Tuning a helical minibinder against a Rhodomicrobium phasin

A phenylalanine stands out at this site, its ring set among leucines, glutamines and a methionine along one helix of the target, a phasin from Rhodomicrobium.

Target sequence: MTNTPNFGELPDSVRSILKTSIEQAQKAFDTFAASSEKLLQGVDTSSVPAADGLKQLNEKIAAFTRQNADANFSLALKLTDAKHLSEIVELQNAHLRDQMETFSHQLEELREITVKTVKEGSRAATQTVQNAANSVPSNPFYSGN

Starting binder: MPMFKRLLKEYKKKASPKQKEVLEIFEEIAKLLKDSGVDDPIDVMLSSTLNQAYLYAGIKEKQ

Here is the predicted structure of the unmutated complex.
Amino acid sequence: MTNTPNFGELPDSVRSILKTSIEQAQKAFDTFAASSEKLLQGVDTSSVPAADGLKQLNEKIAAFTRQNADANFSLALKLTDAKHLSEIVELQNAHLRDQMETFSHQLEELREITVKTVKEGSRAATQTVQNAANSVPSNPFYSGN
Amino acid sequence: MPMFKRLLKEYKKKASPKQKEVLEIFEEIAKLLKDSGVDDPIDVMLSSTLNQAYLYAGIKEKQ
Repeated sequence: MTNTPNFGELPDSVRSILKTSIEQAQKAFDTFAASSEKLLQGVDTSSVPAADGLKQLNEKIAAFTRQNADANFSLALKLTDAKHLSEIVELQNAHLRDQMETFSHQLEELREITVKTVKEGSRAATQTVQNAANSVPSNPFYSGN
Repeated sequence: MPMFKRLLKEYKKKASPKQKEVLEIFEEIAKLLKDSGVDDPIDVMLSSTLNQAYLYAGIKEKQ
């Protein structure tokens, strides 16, 4: 009597070990992310130029790091339950499509916040220059040639 | 941000046009954040986000 090995199926014991390993990595990441977010929230930016933009950048980078990790862990867990190669290919293709869209949105948001933060800092510097220029608005004696 | 700076240096050596756009955005972000006073956790998180954005930009370029 011959039992053909199940190619494309994992033994339950192997699947359980992989799930446990992925769940342990999730816990380690959650601990790191929570600690990092608390440190970022504790930074005093009240006297820093462009404080709102810098705070928003920190918050978004932390949120995107968590979003990306959660998507990867979710895929890894789904792959441990896949029974056929076709399911694995479908799961990976769906993940790729979702991640391409996700990263496009993340880059767009980061670009917008970066531009806003640069403008916030430049507006402070520009306002200082404009205030000085407005304090000496008349230049008819030398530049009015 | 030692991890980010090393990653940026390596990726600049050979980057597609789309990957160069990603590098420019992240380099500017790192410049803005160097004054935030929290280096270690932001170094890891920014590097992780850059790494994935760079890789997916390379995949999109080949499509």

The 63-residue binder meets the phasin mainly through its second and third helices. All structures and binding effects here are computed estimates that only experiments could confirm. Each variant is compared with the working design, the best so far, and its changes are dropped unless I say they are kept. Changes are always to the binder.

1. L46K with K60F ranks far worse in the prediction. Both sit on the third helix, where L46 rests against target I61 and K60 lies along target M100, and the variant has no reliable bound arrangement. A charge beside isoleucine is a plausible liability, but the new ring at 60 could also be responsible.

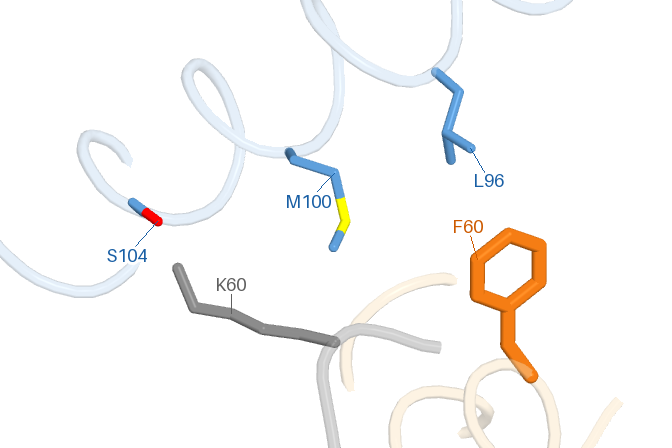
K60F near target L96, M100 and S104, overlaid on the earlier pose, with the old side chain gray, the new one orange and target residues blue. Throughout, dashed lines are the polar contacts of just the one model drawn; the text follows the consensus of the predictions, so the two can differ.

2. With I25D and E28H, predicted affinity is much lower. On the second helix, I25 leans on target R111 and E28 on target T114; afterwards the binder cannot be placed with confidence. Aspartate might seem a natural partner for arginine, but it gives up the greasy surface that isoleucine can offer the arginine's carbon chain. The histidine's share of the loss is unknown.

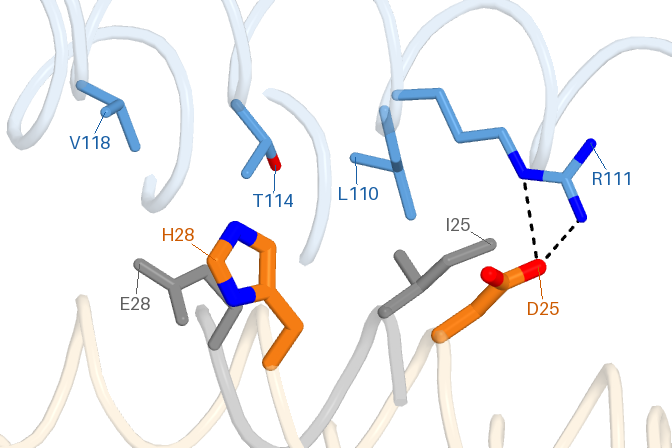
I25D and E28H with target L110, R111, T114 and V118.

3. Y56E comes out far behind in the prediction. This third-helix tyrosine spreads across target L96, Q99, M100 and F103, and with glutamate no dependable complex emerges. Most likely, a small charged group cannot replace a broad ring on such a nonpolar patch.

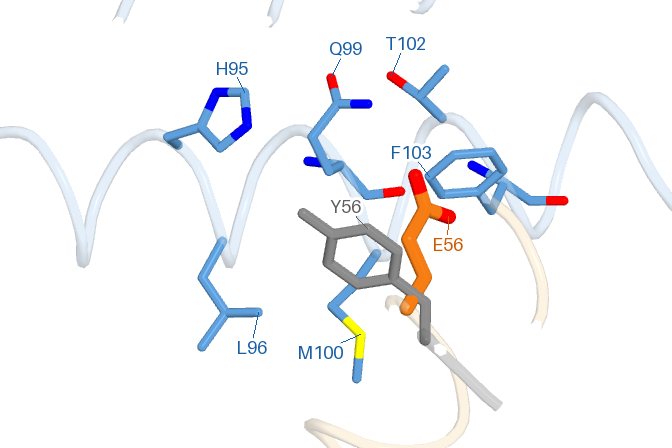
Y56E overlaid on the earlier pose, among target H95, L96, Q99, M100, T102 and F103.

4. M45F is expected to reduce affinity sharply. From the third helix, M45 reaches target F32, S36, L40, A62 and T65, and also makes a backbone hydrogen bond with T65. The phenylalanine instead meets target F64, Q106, L107 and L110, with the binder in a different pose. I infer that the original pocket suits a slim, flexible chain better than a rigid ring.

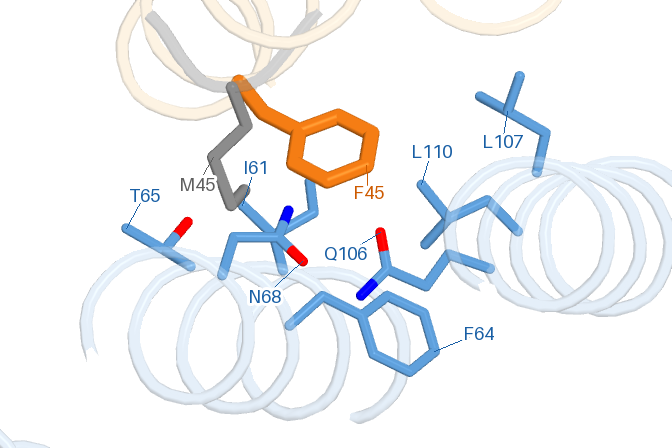
M45F with the old binder overlaid on the new pose, near target I61, F64, T65, N68, Q106, L107 and L110.

5. Combining I25A and I42M gives a much lower predicted affinity. Methionine at 42, on the third helix, keeps target I61 and adds L40 and N58. Alanine at 25, however, loses target R111 and only grazes L107. Binder F26 also loses target L110, and binder M45 loses target L40. Extra reach at one position evidently does not guarantee a better interface, though neither change is tested alone.

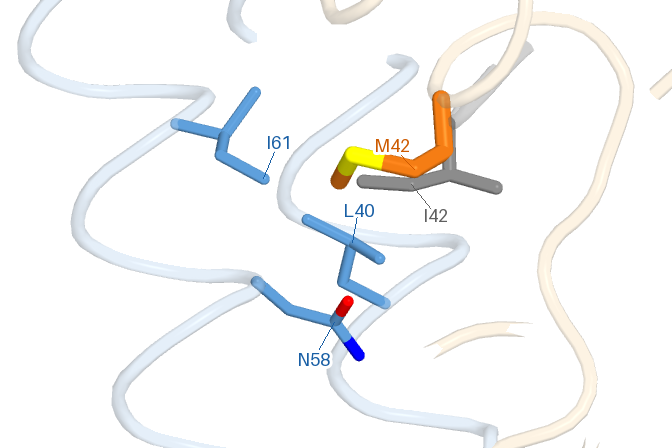
I42M beside target L40, N58 and I61.

6. L46M ranks far worse in the prediction. Leucine's contact with target I61 gives way to a complex with no well-defined geometry. Both side chains are hydrophobic, so shape may matter here: a compact, branched chain may seat better than a long, flexible one.

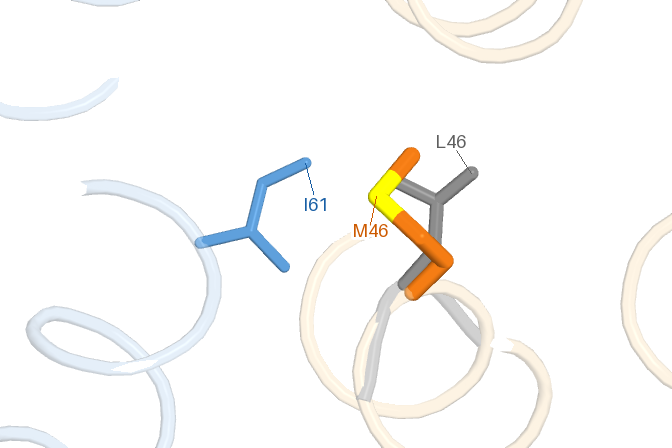
L46M and target I61, overlaid on the earlier pose.

7. For Y56P, predicted affinity is far lower. The ring that covers target L96, Q99, M100 and F103 is gone, and the binder finds no convincing position. Proline also lacks the backbone NH that a helix needs, so it may distort the third helix as well as uncover the patch.

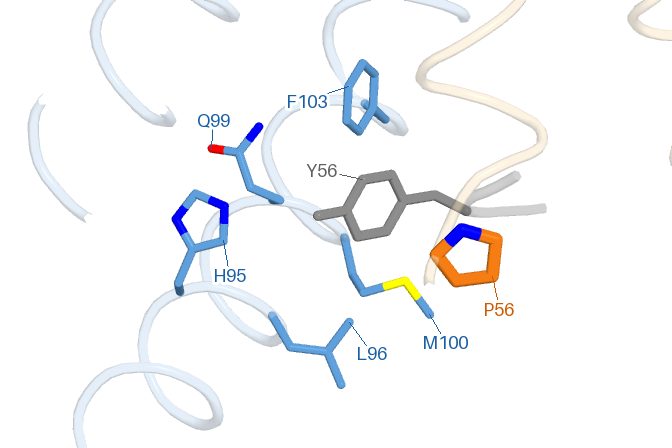
Y56P overlaid on the earlier pose, with target H95, L96, Q99, M100 and F103.

8. V38I leaves the predicted ranking about level. In the loop between the two binding helices, valine touches target L40 and V43, while isoleucine keeps only V43. Binder S36 picks up target L54, and binder M45 loses target L40. The extra carbon seems to reshuffle contacts without a net gain, so valine stays.

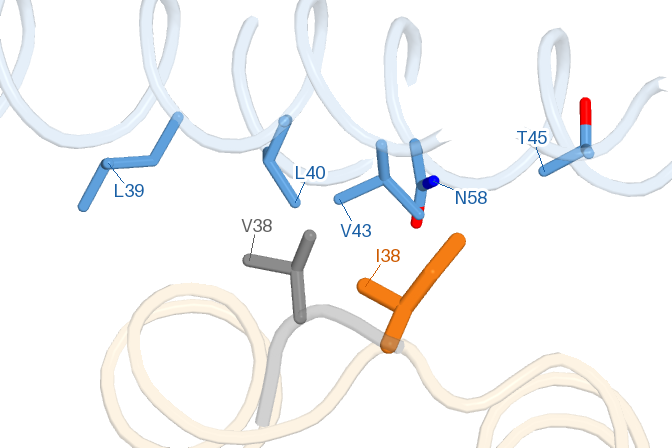
V38I near target L39, L40, V43, T45 and N58.

9. L32K is expected to reduce affinity greatly. This second-helix leucine nests among target L57, T114, T117 and V118, and the lysine version yields no trustworthy complex. None of those neighbors can balance a positive charge, which probably makes lysine costly to bury.

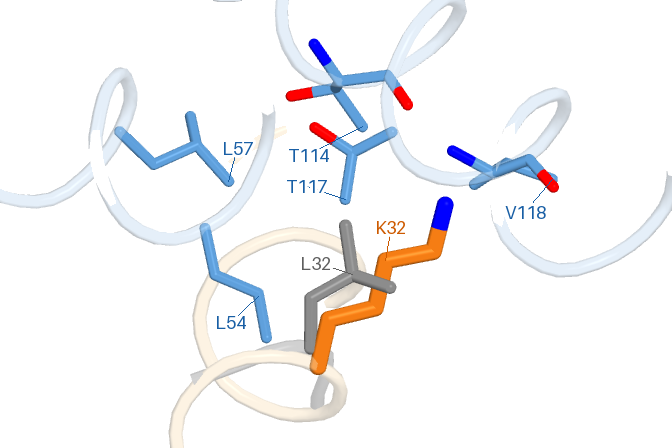
L32K overlaid on the earlier pose, among target L54, L57, T114, T117 and V118.

10. F26Y comes out ahead in the prediction. On the second helix, phenylalanine contacts target L107 and L110, whereas tyrosine retains only L110. Binder T49 now settles against target F64 and T65, while the hydrogen bonds from binder T49 and the M45 backbone to T65 disappear. The added hydroxyl may shift how the helices sit, but these contacts do not clearly explain the gain. F26Y is kept in the working design.

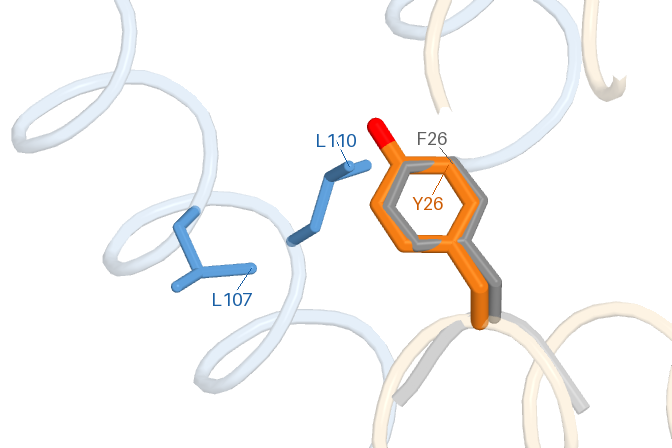
F26Y beside target L107 and L110.

11. With V22F and A53H, predicted affinity is higher. V22 on the second helix only skims target L107, while phenylalanine engages both L107 and P140. A53 on the third helix hardly reaches target F103, while histidine contacts F103, Q106, L107 and F141 and hydrogen-bonds to Q106. The backbone bond from binder M45 to target T65 returns, although binder V38 loses target L40 and V43 and binder T49 loosens from T65. Both rings appear to fill unused space between a target helix and its terminal loop. The credit belongs to the pair, and both changes are kept.

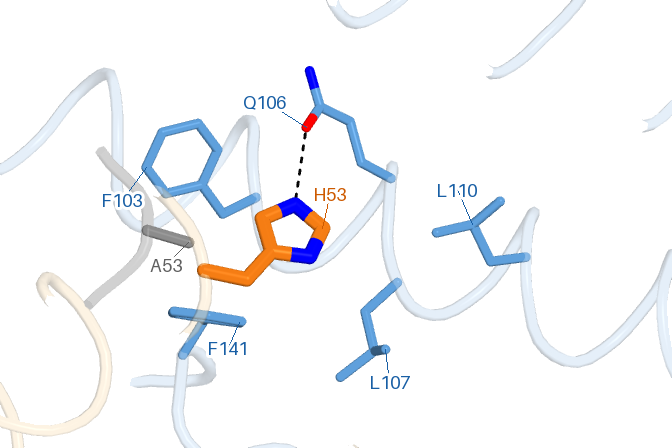
A53H among target F103, Q106, L107, L110 and F141.

12. E28S together with H53A falls far behind in the prediction. E28 now lies against target T114, V118 and V129, whereas serine just brushes T114. Alanine at 53 gives up the histidine's network, including the bond to target Q106, for a faint contact with F103. Binder M45 also loses its backbone bond to target T65, and binder Y56 loses target M100. Shortening both side chains probably leaves gaps, but the cost cannot be divided between them.

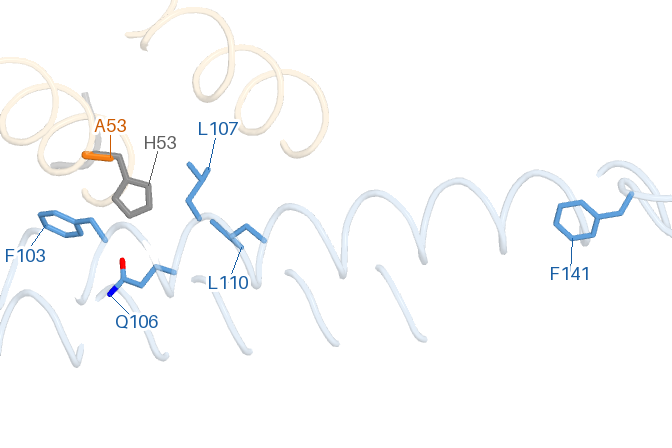
H53A with target F103, Q106, L107, L110 and F141.

13. The pair L32T and T49S ranks much worse in the prediction. Beforehand, L32 fits against target L57, T117 and V118, and T49 on the third helix has only slight contact with target I61, F64, T65 and Q106. The variant has no credible docking arrangement. I suspect the shorter, more polar residue at 32, although the lost methyl at 49 may matter too.

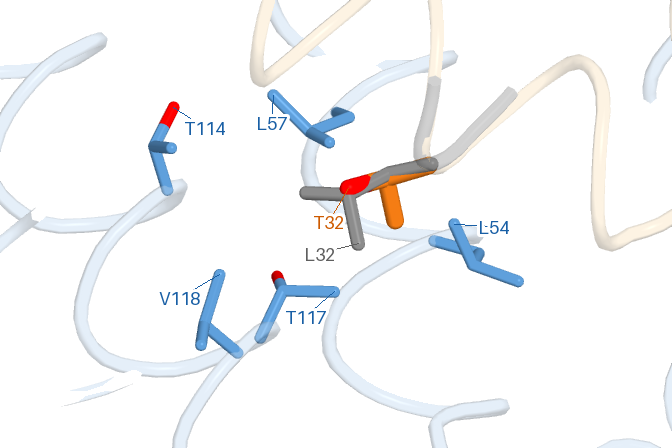
L32T overlaid on the earlier pose, near target L54, L57, T114, T117 and V118.

14. P41T with L46I leaves predicted affinity essentially unchanged. Early in the third helix, threonine meets target S36 just as proline does, and isoleucine preserves leucine's contact with target I61. Set beside L46M, this supports the idea that position 46 prefers a branched hydrophobic chain. The working design stays as it is.

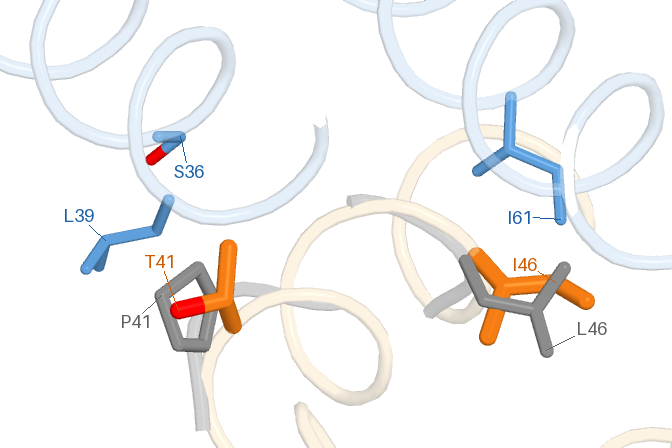
P41T and L46I with target S36, L39 and I61.

15. E28D plus L32M is expected to reduce affinity substantially. Aspartate keeps the charge at 28 but loses target V118 and V129 and scarcely reaches T114. Methionine at 32 holds target T117 and V118 but trades L57 for T114. Binder V38 regains target V43, which does not make up the difference. These conservative swaps suggest that length and shape count here, though either could be the main cause.

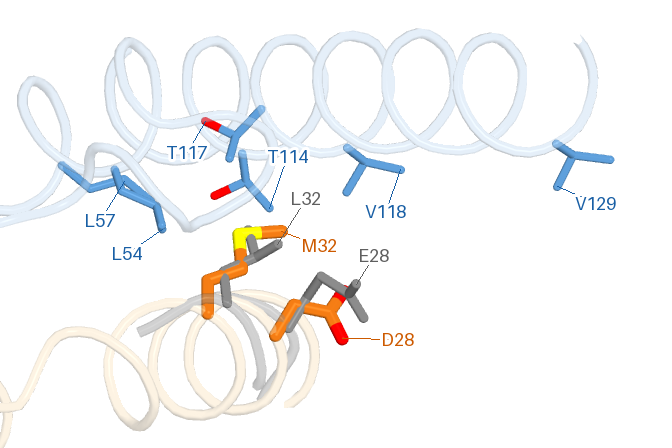
L32M and E28D among target L54, L57, T114, T117, V118 and V129.

16. Predicted affinity is far lower with S36V and M45L. Binder S36, late in the second helix, has only glancing contact with target V43 and L54, while M45 sits against target F32, S36, A62 and T65. The variant cannot be positioned reliably. As with M45F, a wider side chain may not fit the methionine's pocket, but valine, a poor helix former, could contribute.

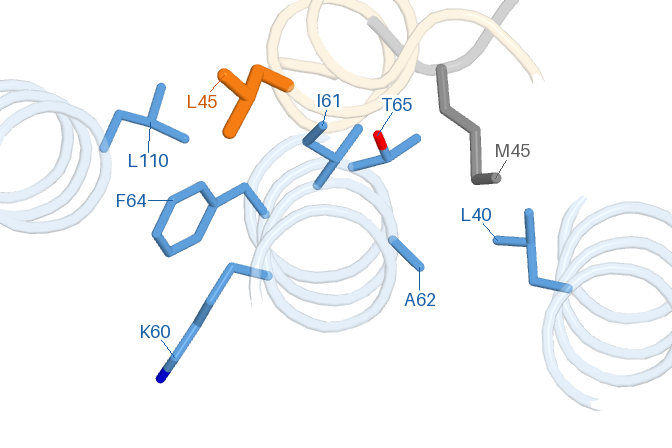
M45L overlaid on the earlier pose, near target L40, K60, I61, A62, F64, T65 and L110.

17. E21R and Y26R together come out far behind in the prediction. E21, on the second helix, touches and hydrogen-bonds to target S138, and Y26 by now only grazes target L110. With two arginines, no clear binding mode remains. Added positive charge near target R111 may be unfavorable, and the lost hydrogen bond or ring could also matter.

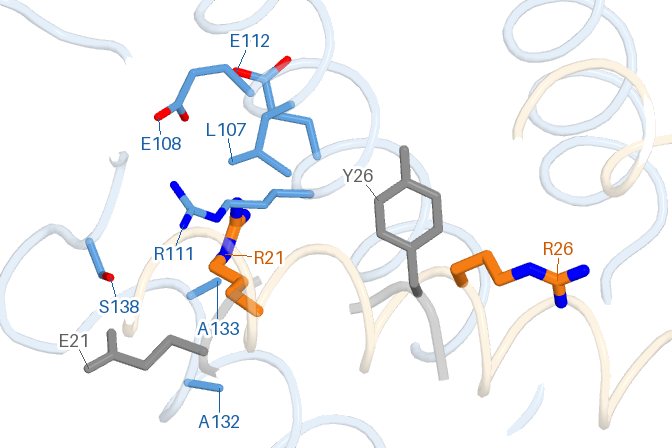
E21R and Y26R overlaid on the earlier pose, with target L107, E108, R111, E112, A132, A133 and S138.

18. Y56P, now made on the current working design, again ranks far worse in the prediction. Here the tyrosine hydrogen-bonds to target H95 as well as covering L96, Q99, M100 and F103, and proline once more leaves the placement uncertain. The rings added at 22 and 53 apparently cannot compensate for losing this one and straining its helix.

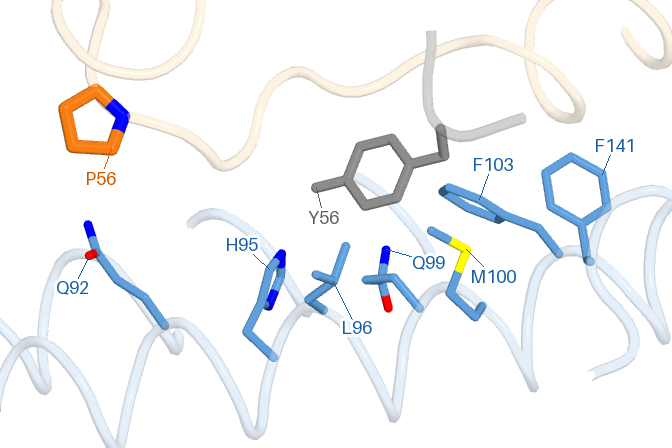
Y56P overlaid on the earlier pose, with target Q92, H95, L96, Q99, M100, F103 and F141.

19. L50M gives a much lower predicted affinity. This third-helix leucine has no consistent contact with the target, yet the methionine version produces no reliable complex. The interface contacts do not explain this; perhaps L50 helps hold the binder's own helices together.

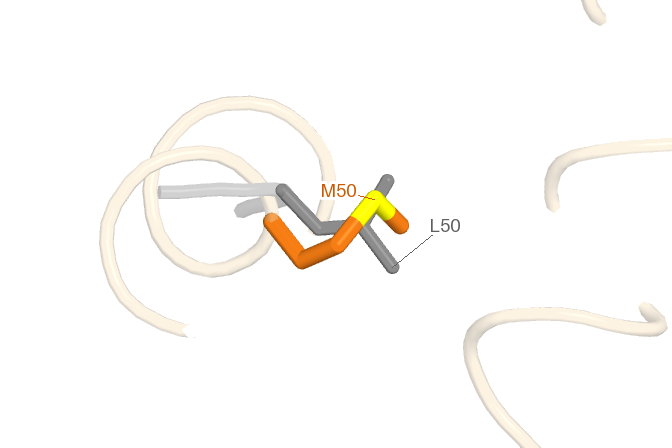
L50M overlaid on the earlier pose, with no target residue close enough to draw.

The best design overall is variant 11, carrying V22F, F26Y and A53H. It ranks better than the start in the prediction, and its interface is modelled with confidence.

Final binder: MPMFKRLLKEYKKKASPKQKEFLEIYEEIAKLLKDSGVDDPIDVMLSSTLNQHYLYAGIKEKQ

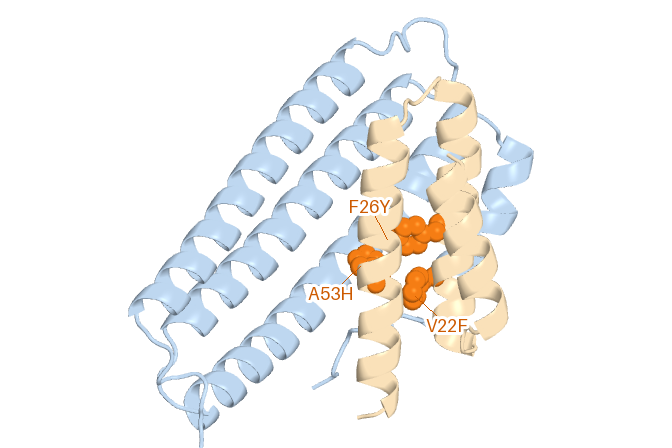
The final complex, with the target pale blue, the binder pale orange and the side chains that differ from the start as orange spheres.

For this target, the predictions favor closely fitted hydrophobic side chains along two helices, with a few hydrogen bonds alongside. On the binder's third helix, they favor tyrosine at 56 over target L96, M100 and F103, methionine at 45 between target F32 and T65, and leucine or isoleucine at 46 against target I61. On the second helix, they favor leucine at 32 against target L57 and V118, and tyrosine over phenylalanine at 26. Phenylalanine at 22 and histidine at 53 are favored as a pair, reaching target L107, Q106 and the loop at P140 and F141. Binder E21, I25 and E28 look worth keeping, though each is only ever changed alongside another residue.

The predictions disfavor new charges at 32 or 56, proline at 56, a ring at 45, and methionine at 46 or 50. They also caution against shortening side chains that already reach the target. Binder positions 38 and 41 appear more forgiving, at least for the modest swaps tried.